# Editing a minibinder against a MerR-type helix-turn-helix protein

The target is a protein from the Terrabacteria group that contains a MerR-type helix-turn-helix domain. Its binding site is mostly helical, with aromatic and aliphatic side chains bordered by arginines and lysines.

Target sequence: MYHIKEAAQLGHVSVRTLQYYDHIGLLVPHKADNGYRHYTNEDLDTLQTILYFKYLGFPLTTIGKLLVQSKDNRLPLLEDQLALLKSQRVQLDVLIATLQKTIQAQKEGILMPVYKKSLRDLPVTTVKSMNHKLVSFTEISLLMRR

The binder has 74 residues and meets this site with its second and third helices and the acidic loop between them.

Starting binder sequence: SPAELARRMKAVAASGDPELLEEGAREFEVAAEEIMAQPDDEDEDEDEDTEEGRERRAMLDAVRDFYQAVLRSQ

This is the structural model for those sequences.
Amino acid sequence: MYHIKEAAQLGHVSVRTLQYYDHIGLLVPHKADNGYRHYTNEDLDTLQTILYFKYLGFPLTTIGKLLVQSKDNRLPLLEDQLALLKSQRVQLDVLIATLQKTIQAQKEGILMPVYKKSLRDLPVTTVKSMNHKLVSFTEISLLMRR
Amino acid sequence: SPAELARRMKAVAASGDPELLEEGAREFEVAAEEIMAQPDDEDEDEDEDTEEGRERRAMLDAVRDFYQAVLRSQ
């Protein structure tokens, strides 16, 4: 049995994350008579599963569905996420190629309005969202692969 | 604003409309990440009767309602 601080340490998550998972119903530990949260080994296995899917980029709502569905019924959700990740890879390749062209033009000293025209067409929100997701999952997932 | 977001999330959750739930999913994930990024408190949930505490509780309730509505829409 693990108290919330121990479970958070083992999962490399904050205590607030575990309180949040309990509050929404994603991972509900047993509550002792004094109201303190007690996590079993099965609860920690569930936490590791949640973090694994979070590393793969699943939204929490989809993780909730994955946890309640039989393993045979998970495949469509997994395939959808794979397709999304492949699409994001394509988008990143486009951004990388665009930046490489910009860097090359800068190195050649070309005075050009190209960046003015291109910058108007770029969706700033999409780039910010991708960077936020990529950074937030990498370290947790490496620690949770066992 | 956090209060307006919480009210909208609760309204979308109550509707049960799959399209509205899908449209709100990105905002839900942002709100969830902001809650989880807050500094750790005690082992137990805070029960504080302040404006900040009421706003936090309202947001947590909205996020829970949204999450559960998405699960029920299956």

Nothing here is measured: all structures and effects on binding are computed predictions. Each mutant is built from and compared with the working design, the best so far, and its edits carry forward only if it does better.

## Helix 2 and its neighbours on helix 3

E33K reverses the charge of binder Glu33, a helix 2 residue with no steady target contact. The edit seems to hurt predicted binding. No reliable bound structure emerges, but repulsion from nearby target Lys54 is a possible cause.

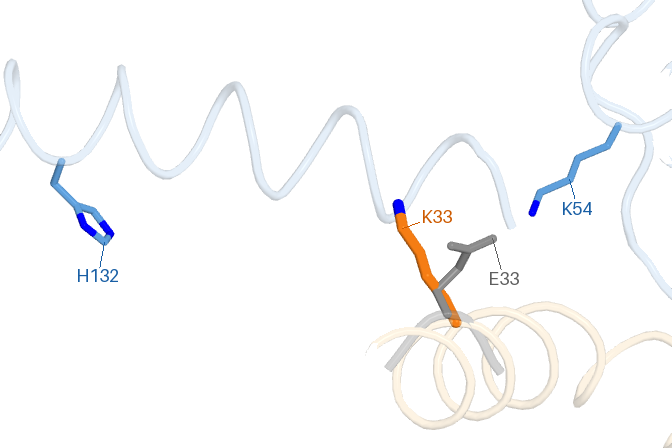
E33K beside target Lys54 and His132, with the old side chain gray, the new one orange and target residues blue. The close-ups each come from a single predicted structure, whose polar contacts are dashed; the text follows the consensus of the predictions, so the two can differ.

A32Y enlarges an alanine resting on target Tyr20, while R64L replaces a helix 3 arginine lying against target His23 and Ile24. Carrying both, the binder is predicted to interact far more weakly than the working design. Its placement is uncertain; crowding at position 32 or loss of the long arginine could be responsible.

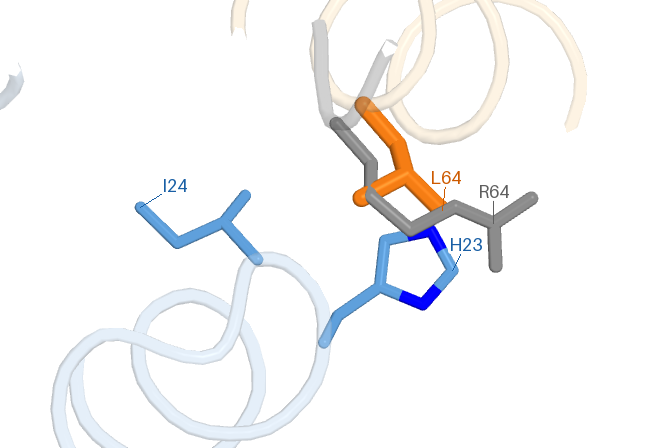
R64L with target His23 and Ile24.

A32L and I35Y enlarge two helix 2 residues that touch target Tyr20. In this mutant, predicted recognition of the target is poorer. The new contacts are unresolved, but there may be little spare room around that ring.

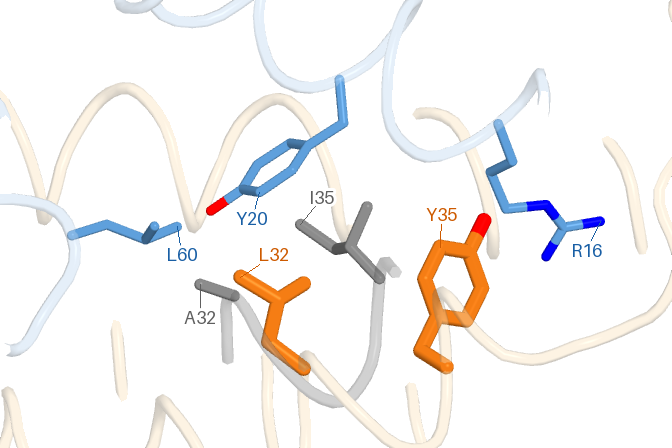
A32L and I35Y with target Arg16, Tyr20 and Leu60.

D61H changes a helix 3 aspartate that only grazes target His23. Put simply, the binder is expected to stick less tightly. It cannot be placed with confidence, and so faint an original contact does not explain the loss.

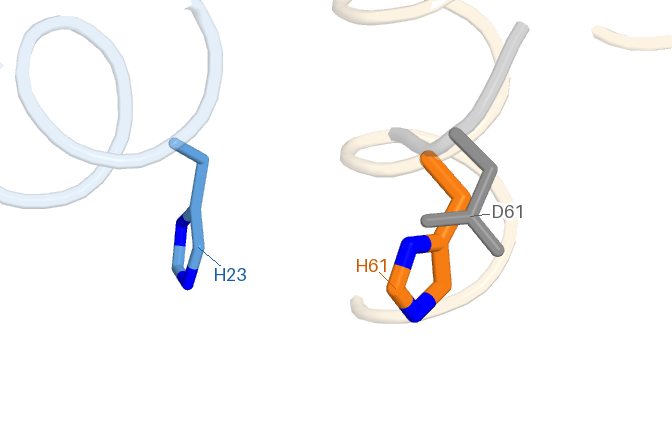
D61H beside target His23.

E29H replaces a helix 2 glutamate that touches target Pro59 and hydrogen-bonds to the backbone of target Leu60. With it, D41W removes a loop aspartate paired with target Arg16, and D61E lengthens the acid near target His23. Predicted binding is greatly reduced, with no dependable structure. Losing either the hydrogen bond or the salt bridge could account for this.

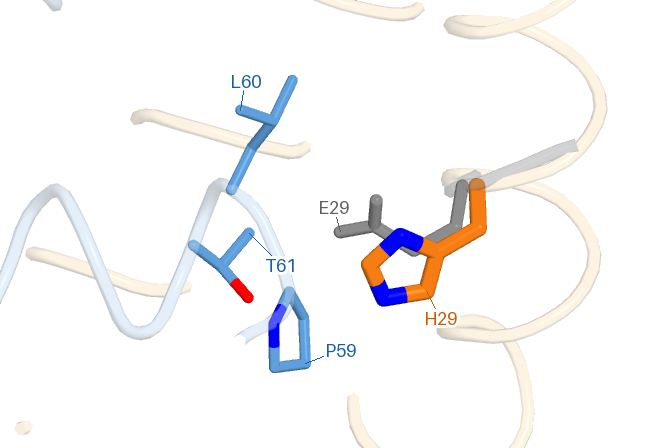
E29H laid onto the earlier design's pose, with target Pro59, Leu60 and Thr61.

## The face of helix 3

L60R puts a charge at binder Leu60, which lies against target Tyr20 and His23 and hydrogen-bonds to the latter through its backbone. The prediction is weakened binding relative to the working design. The arginine's position is unclear, but it may suit these rings less well than a compact, nonpolar leucine.

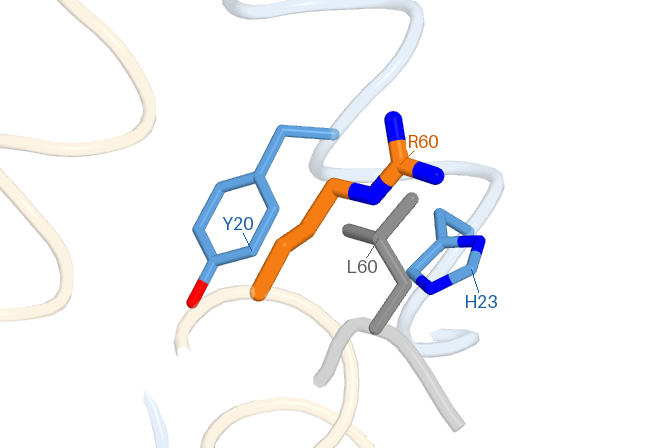
L60R with target Tyr20 and His23.

L60H alters the same leucine, and V70Q replaces a valine touching target Thr61. The pair appears to harm modelled binding and leaves the complex poorly defined. Both edits make nonpolar contacts more polar, a plausible cost that agrees with L60R.

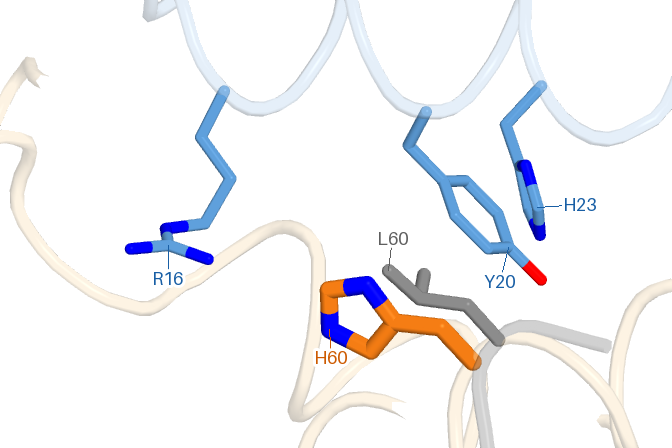
L60H with target Arg16, Tyr20 and His23.

Y67L removes a ring that spans target Ile24, Leu26, Thr61 and Gly64. Alongside it, V70I enlarges the valine on target Thr61, and E46D shortens a loop acid with no stable partner. The computed interaction is weaker than the working design's. No trustworthy geometry results, though leucine may cover too little of the tyrosine's patch.

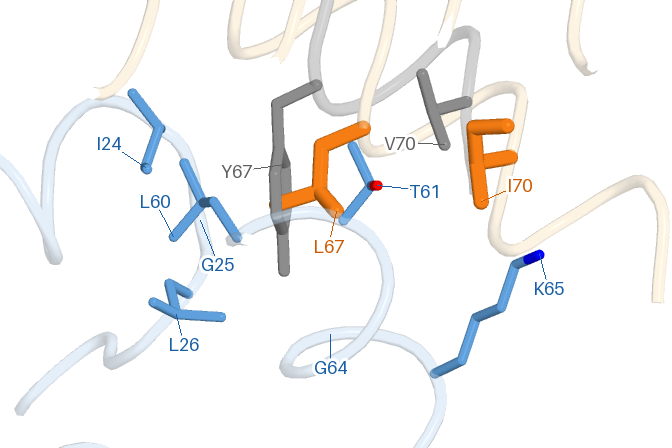
Y67L and V70I with target Ile24, Leu26, Thr61 and Gly64.

Y67W puts a larger ring on that patch, while D43I replaces a loop aspartate that brushes target Gln19. Recognition is predicted to be poorer, and the binding mode is unsettled. Tryptophan may fit badly, although the loop edit could also contribute.

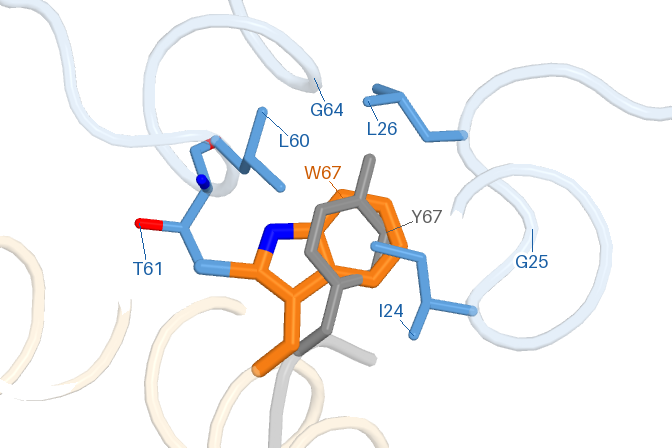
Y67W with target Ile24, Leu26, Thr61 and Gly64.

Y67V shrinks the same tyrosine, F28N replaces a helix 2 ring resting on target Leu60 and Thr61, and D41Q neutralizes a partner of target Arg16. This binder is expected to hold on much less tightly. Its contacts cannot be read reliably, but losing both rings probably strips away much nonpolar contact.

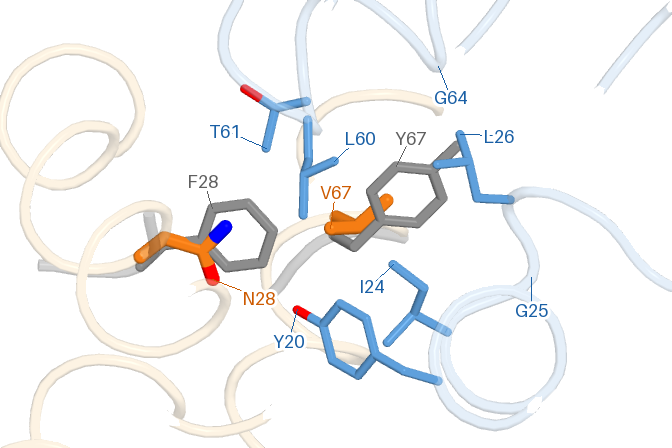
Y67V and F28N with target Ile24, Leu26, Leu60 and Thr61.

## The acidic loop and the surroundings of target Tyr20

D45L removes a loop aspartate's salt bridge to target Arg37. It comes with I35Y, beside target Tyr20, and L71Y, where helix 3 meets target Gly64 and Lys65. Binding after these edits is predicted to fall. Without a credible structure, lost charge pairing and added bulk both remain possible causes.

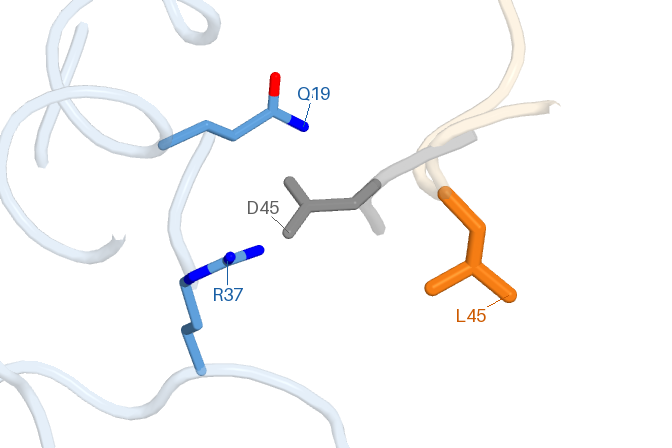
D45L laid onto the earlier design's pose, with target Gln19 and Arg37.

R56V removes a helix 3 arginine that sits close to the like charge of target Arg16. The computed verdict is greatly weakened binding, with no clear bound arrangement. The contacts do not explain this, since removing repulsion should help. Perhaps valine, a poor helix former, disturbs the binder's own fold.

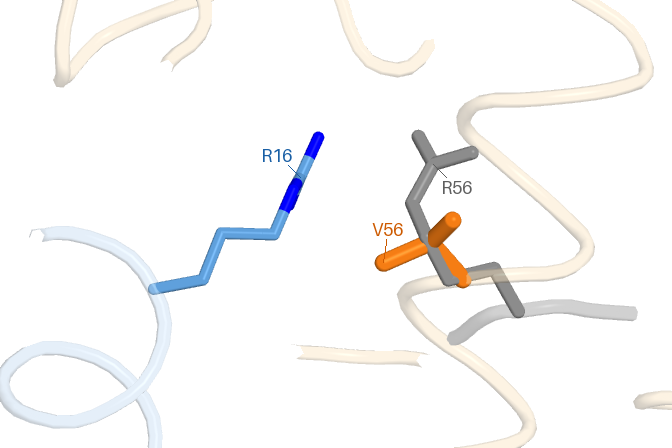
R56V beside target Arg16.

V63S swaps a helix 3 valine touching target Tyr20 for a smaller, polar serine. The edit seems to help predicted binding greatly and enters the working design. Serine still lies against the ring. It may ease crowding while offering a hydroxyl that can pair with the tyrosine's own.

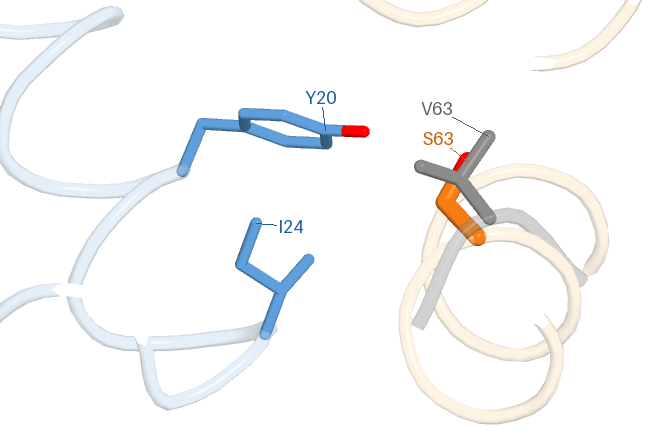
V63S with target Tyr20 and Ile24.

I35L reshapes a contact with target Tyr20, R64F replaces the arginine on target His23 and Ile24, and Q68L removes a helix 3 glutamine hydrogen-bonded to that isoleucine's backbone. With these edits, the modelled interaction is far weaker and its geometry doubtful. Leucine cannot make the glutamine's hydrogen bond, which may be part of the cost.

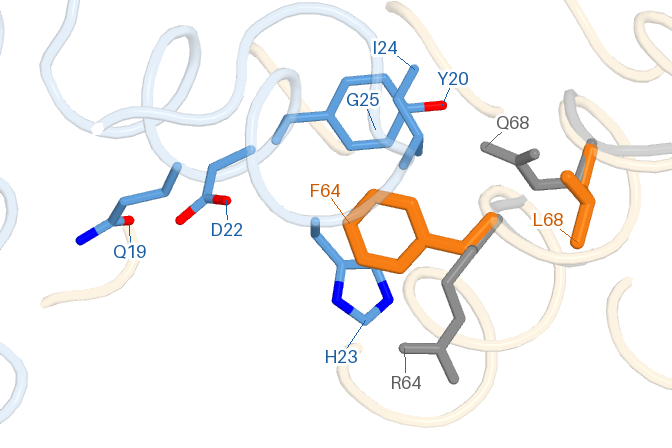
R64F and Q68L laid onto the earlier design's pose, with target His23, Ile24 and Gly25.

## Across the loop and both helices

S1G changes the binder's first residue and E42D shortens a loop acid; neither original residue contacts the target consistently. Predicted recognition is better, so both edits are kept. Binder Asp42 just reaches target Arg16. Elsewhere, binder Glu29 gains a hydrogen bond to the backbone of target Thr61, and the backbone of binder Pro39 regains its bond to target Arg16. The binder may seat better, though neither edit is tested alone.

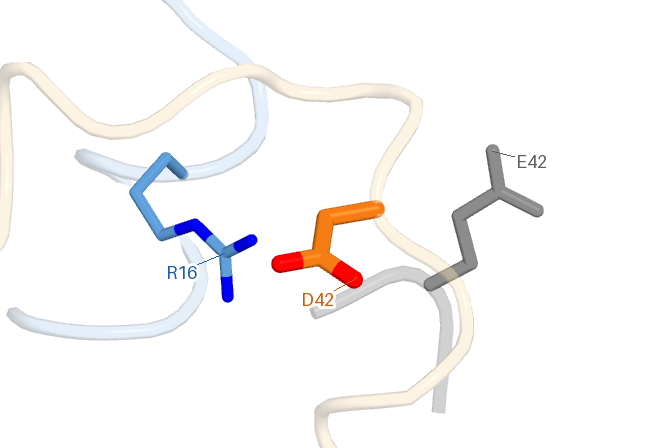
E42D beside target Arg16.

On helix 2, E29I removes the glutamate bonded to the backbone of target Leu60 and Thr61, V30S changes a residue with no regular contact, and E33Y replaces a glutamate that now forms a salt bridge with target Lys54. The binder is expected to stick far less tightly and has no convincing placement. Loss of the acids is a likely reason, consistent with the mutants containing E33K and E29H.

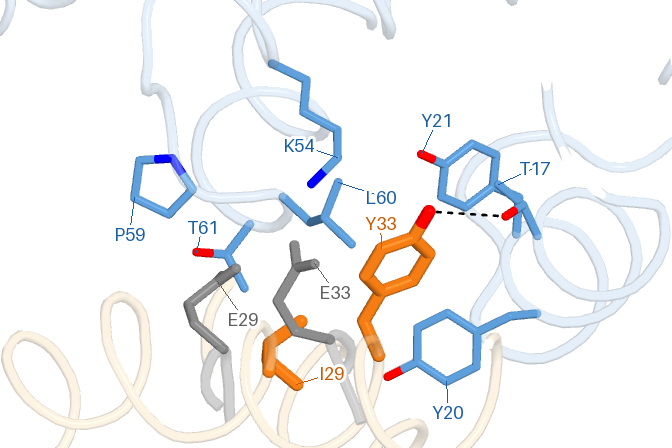
E33Y and E29I with target Lys54, Pro59, Leu60 and Thr61.

L71M replaces the leucine against target Gly64 and Lys65, while D49S in the loop and A62G in helix 3 alter residues without lasting contacts. Predicted binding improves, and all three join the working design. Binder Met71 keeps the leucine's contacts and also reaches target Thr61; the other two still have no steady partner.

Binder Glu46 gains a salt bridge with target Arg16, and binder Arg56 no longer sits close to that charge. Meanwhile, binder Leu60 loses contact with target Tyr20, and binder Tyr67 with target Gly64. Methionine's flexible reach or the better charge arrangement could explain the gain.

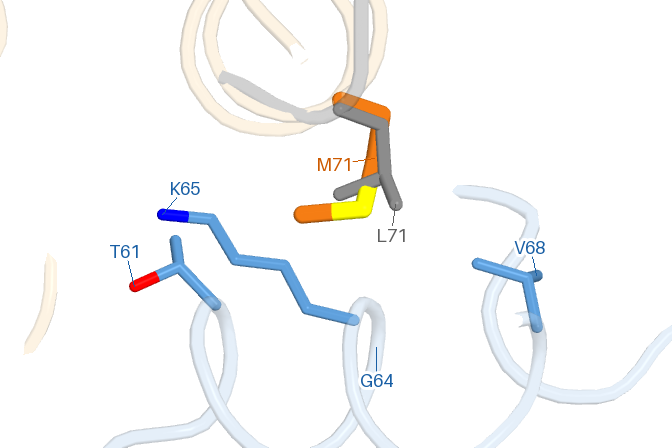
L71M with target Thr61, Gly64, Lys65 and Val68.

S63F replaces the serine, which by now hydrogen-bonds to target Tyr20. G62A restores an alanine outside the interface, and Q38A trims a loop residue skimming target Arg16. The prediction is much weaker binding than the working design's.

Binder Phe63 touches target Tyr20 and Ile24 without the hydrogen bond, while contacts at positions 38 and 62 are unchanged. Binder Leu60 regains target Tyr20 and binder Asp61 bonds to target His23. However, binder Phe28 and Glu29 lose their links to target Thr61, binder Ile35 leaves target Tyr20, and binder Arg56 again nears target Arg16. The bulky ring may wedge helix 2 away.

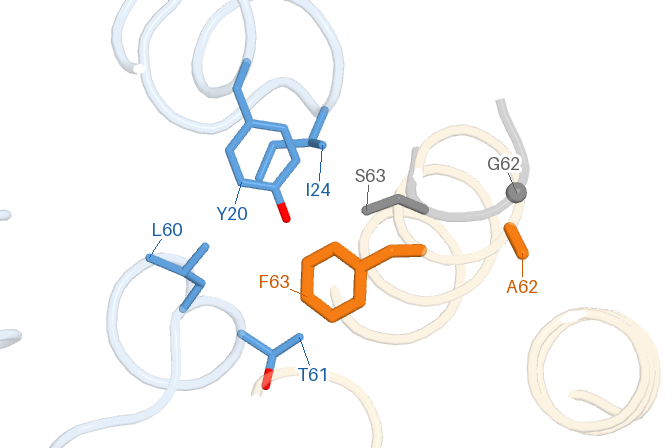
S63F and G62A with target Tyr20, Ile24, Leu60 and Thr61.

## The whole interface

The best design carries S1G, E42D, D49S, A62G, V63S and L71M. It is predicted to bind far better than the starting design, with a confidently modelled interface.

Final binder sequence: GPAELARRMKAVAASGDPELLEEGAREFEVAAEEIMAQPDDDDEDEDESTEEGRERRAMLDGSRDFYQAVMRSQ

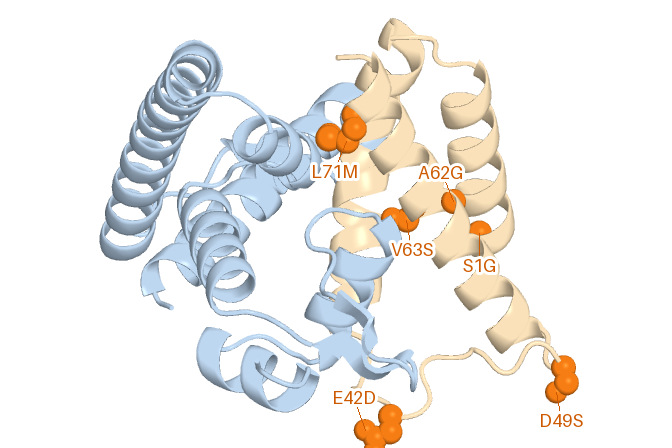
The final complex, with the target pale blue, the binder pale orange and side chains that differ from the start as orange spheres.

The predictions favor a close, uncrowded fit around target Tyr20, built from binder Ala32, Ile35, Met36 and a small hydroxyl-bearing residue at 63, the only gain traced to a single edit. They also favor binder Leu60 and Arg64 beside target His23, and binder Phe28, Tyr67, Val70 and Met71 around target Thr61.

For polar contacts, they favor binder Glu29 and Gln68 against the target's backbone, binder Glu33 opposite target Lys54, and an acidic loop facing target Arg16 and Arg37. Many of these preferences rest on combined edits or modelled contacts alone.

Single edits argue against lysine at binder position 33, valine at 56, arginine at 60 and histidine at 61. Less directly, the predictions discourage added bulk at 32, 35 or 63, replacing the rings at 28 and 67, and trading hydrogen-bonding or salt-bridging side chains for nonpolar ones.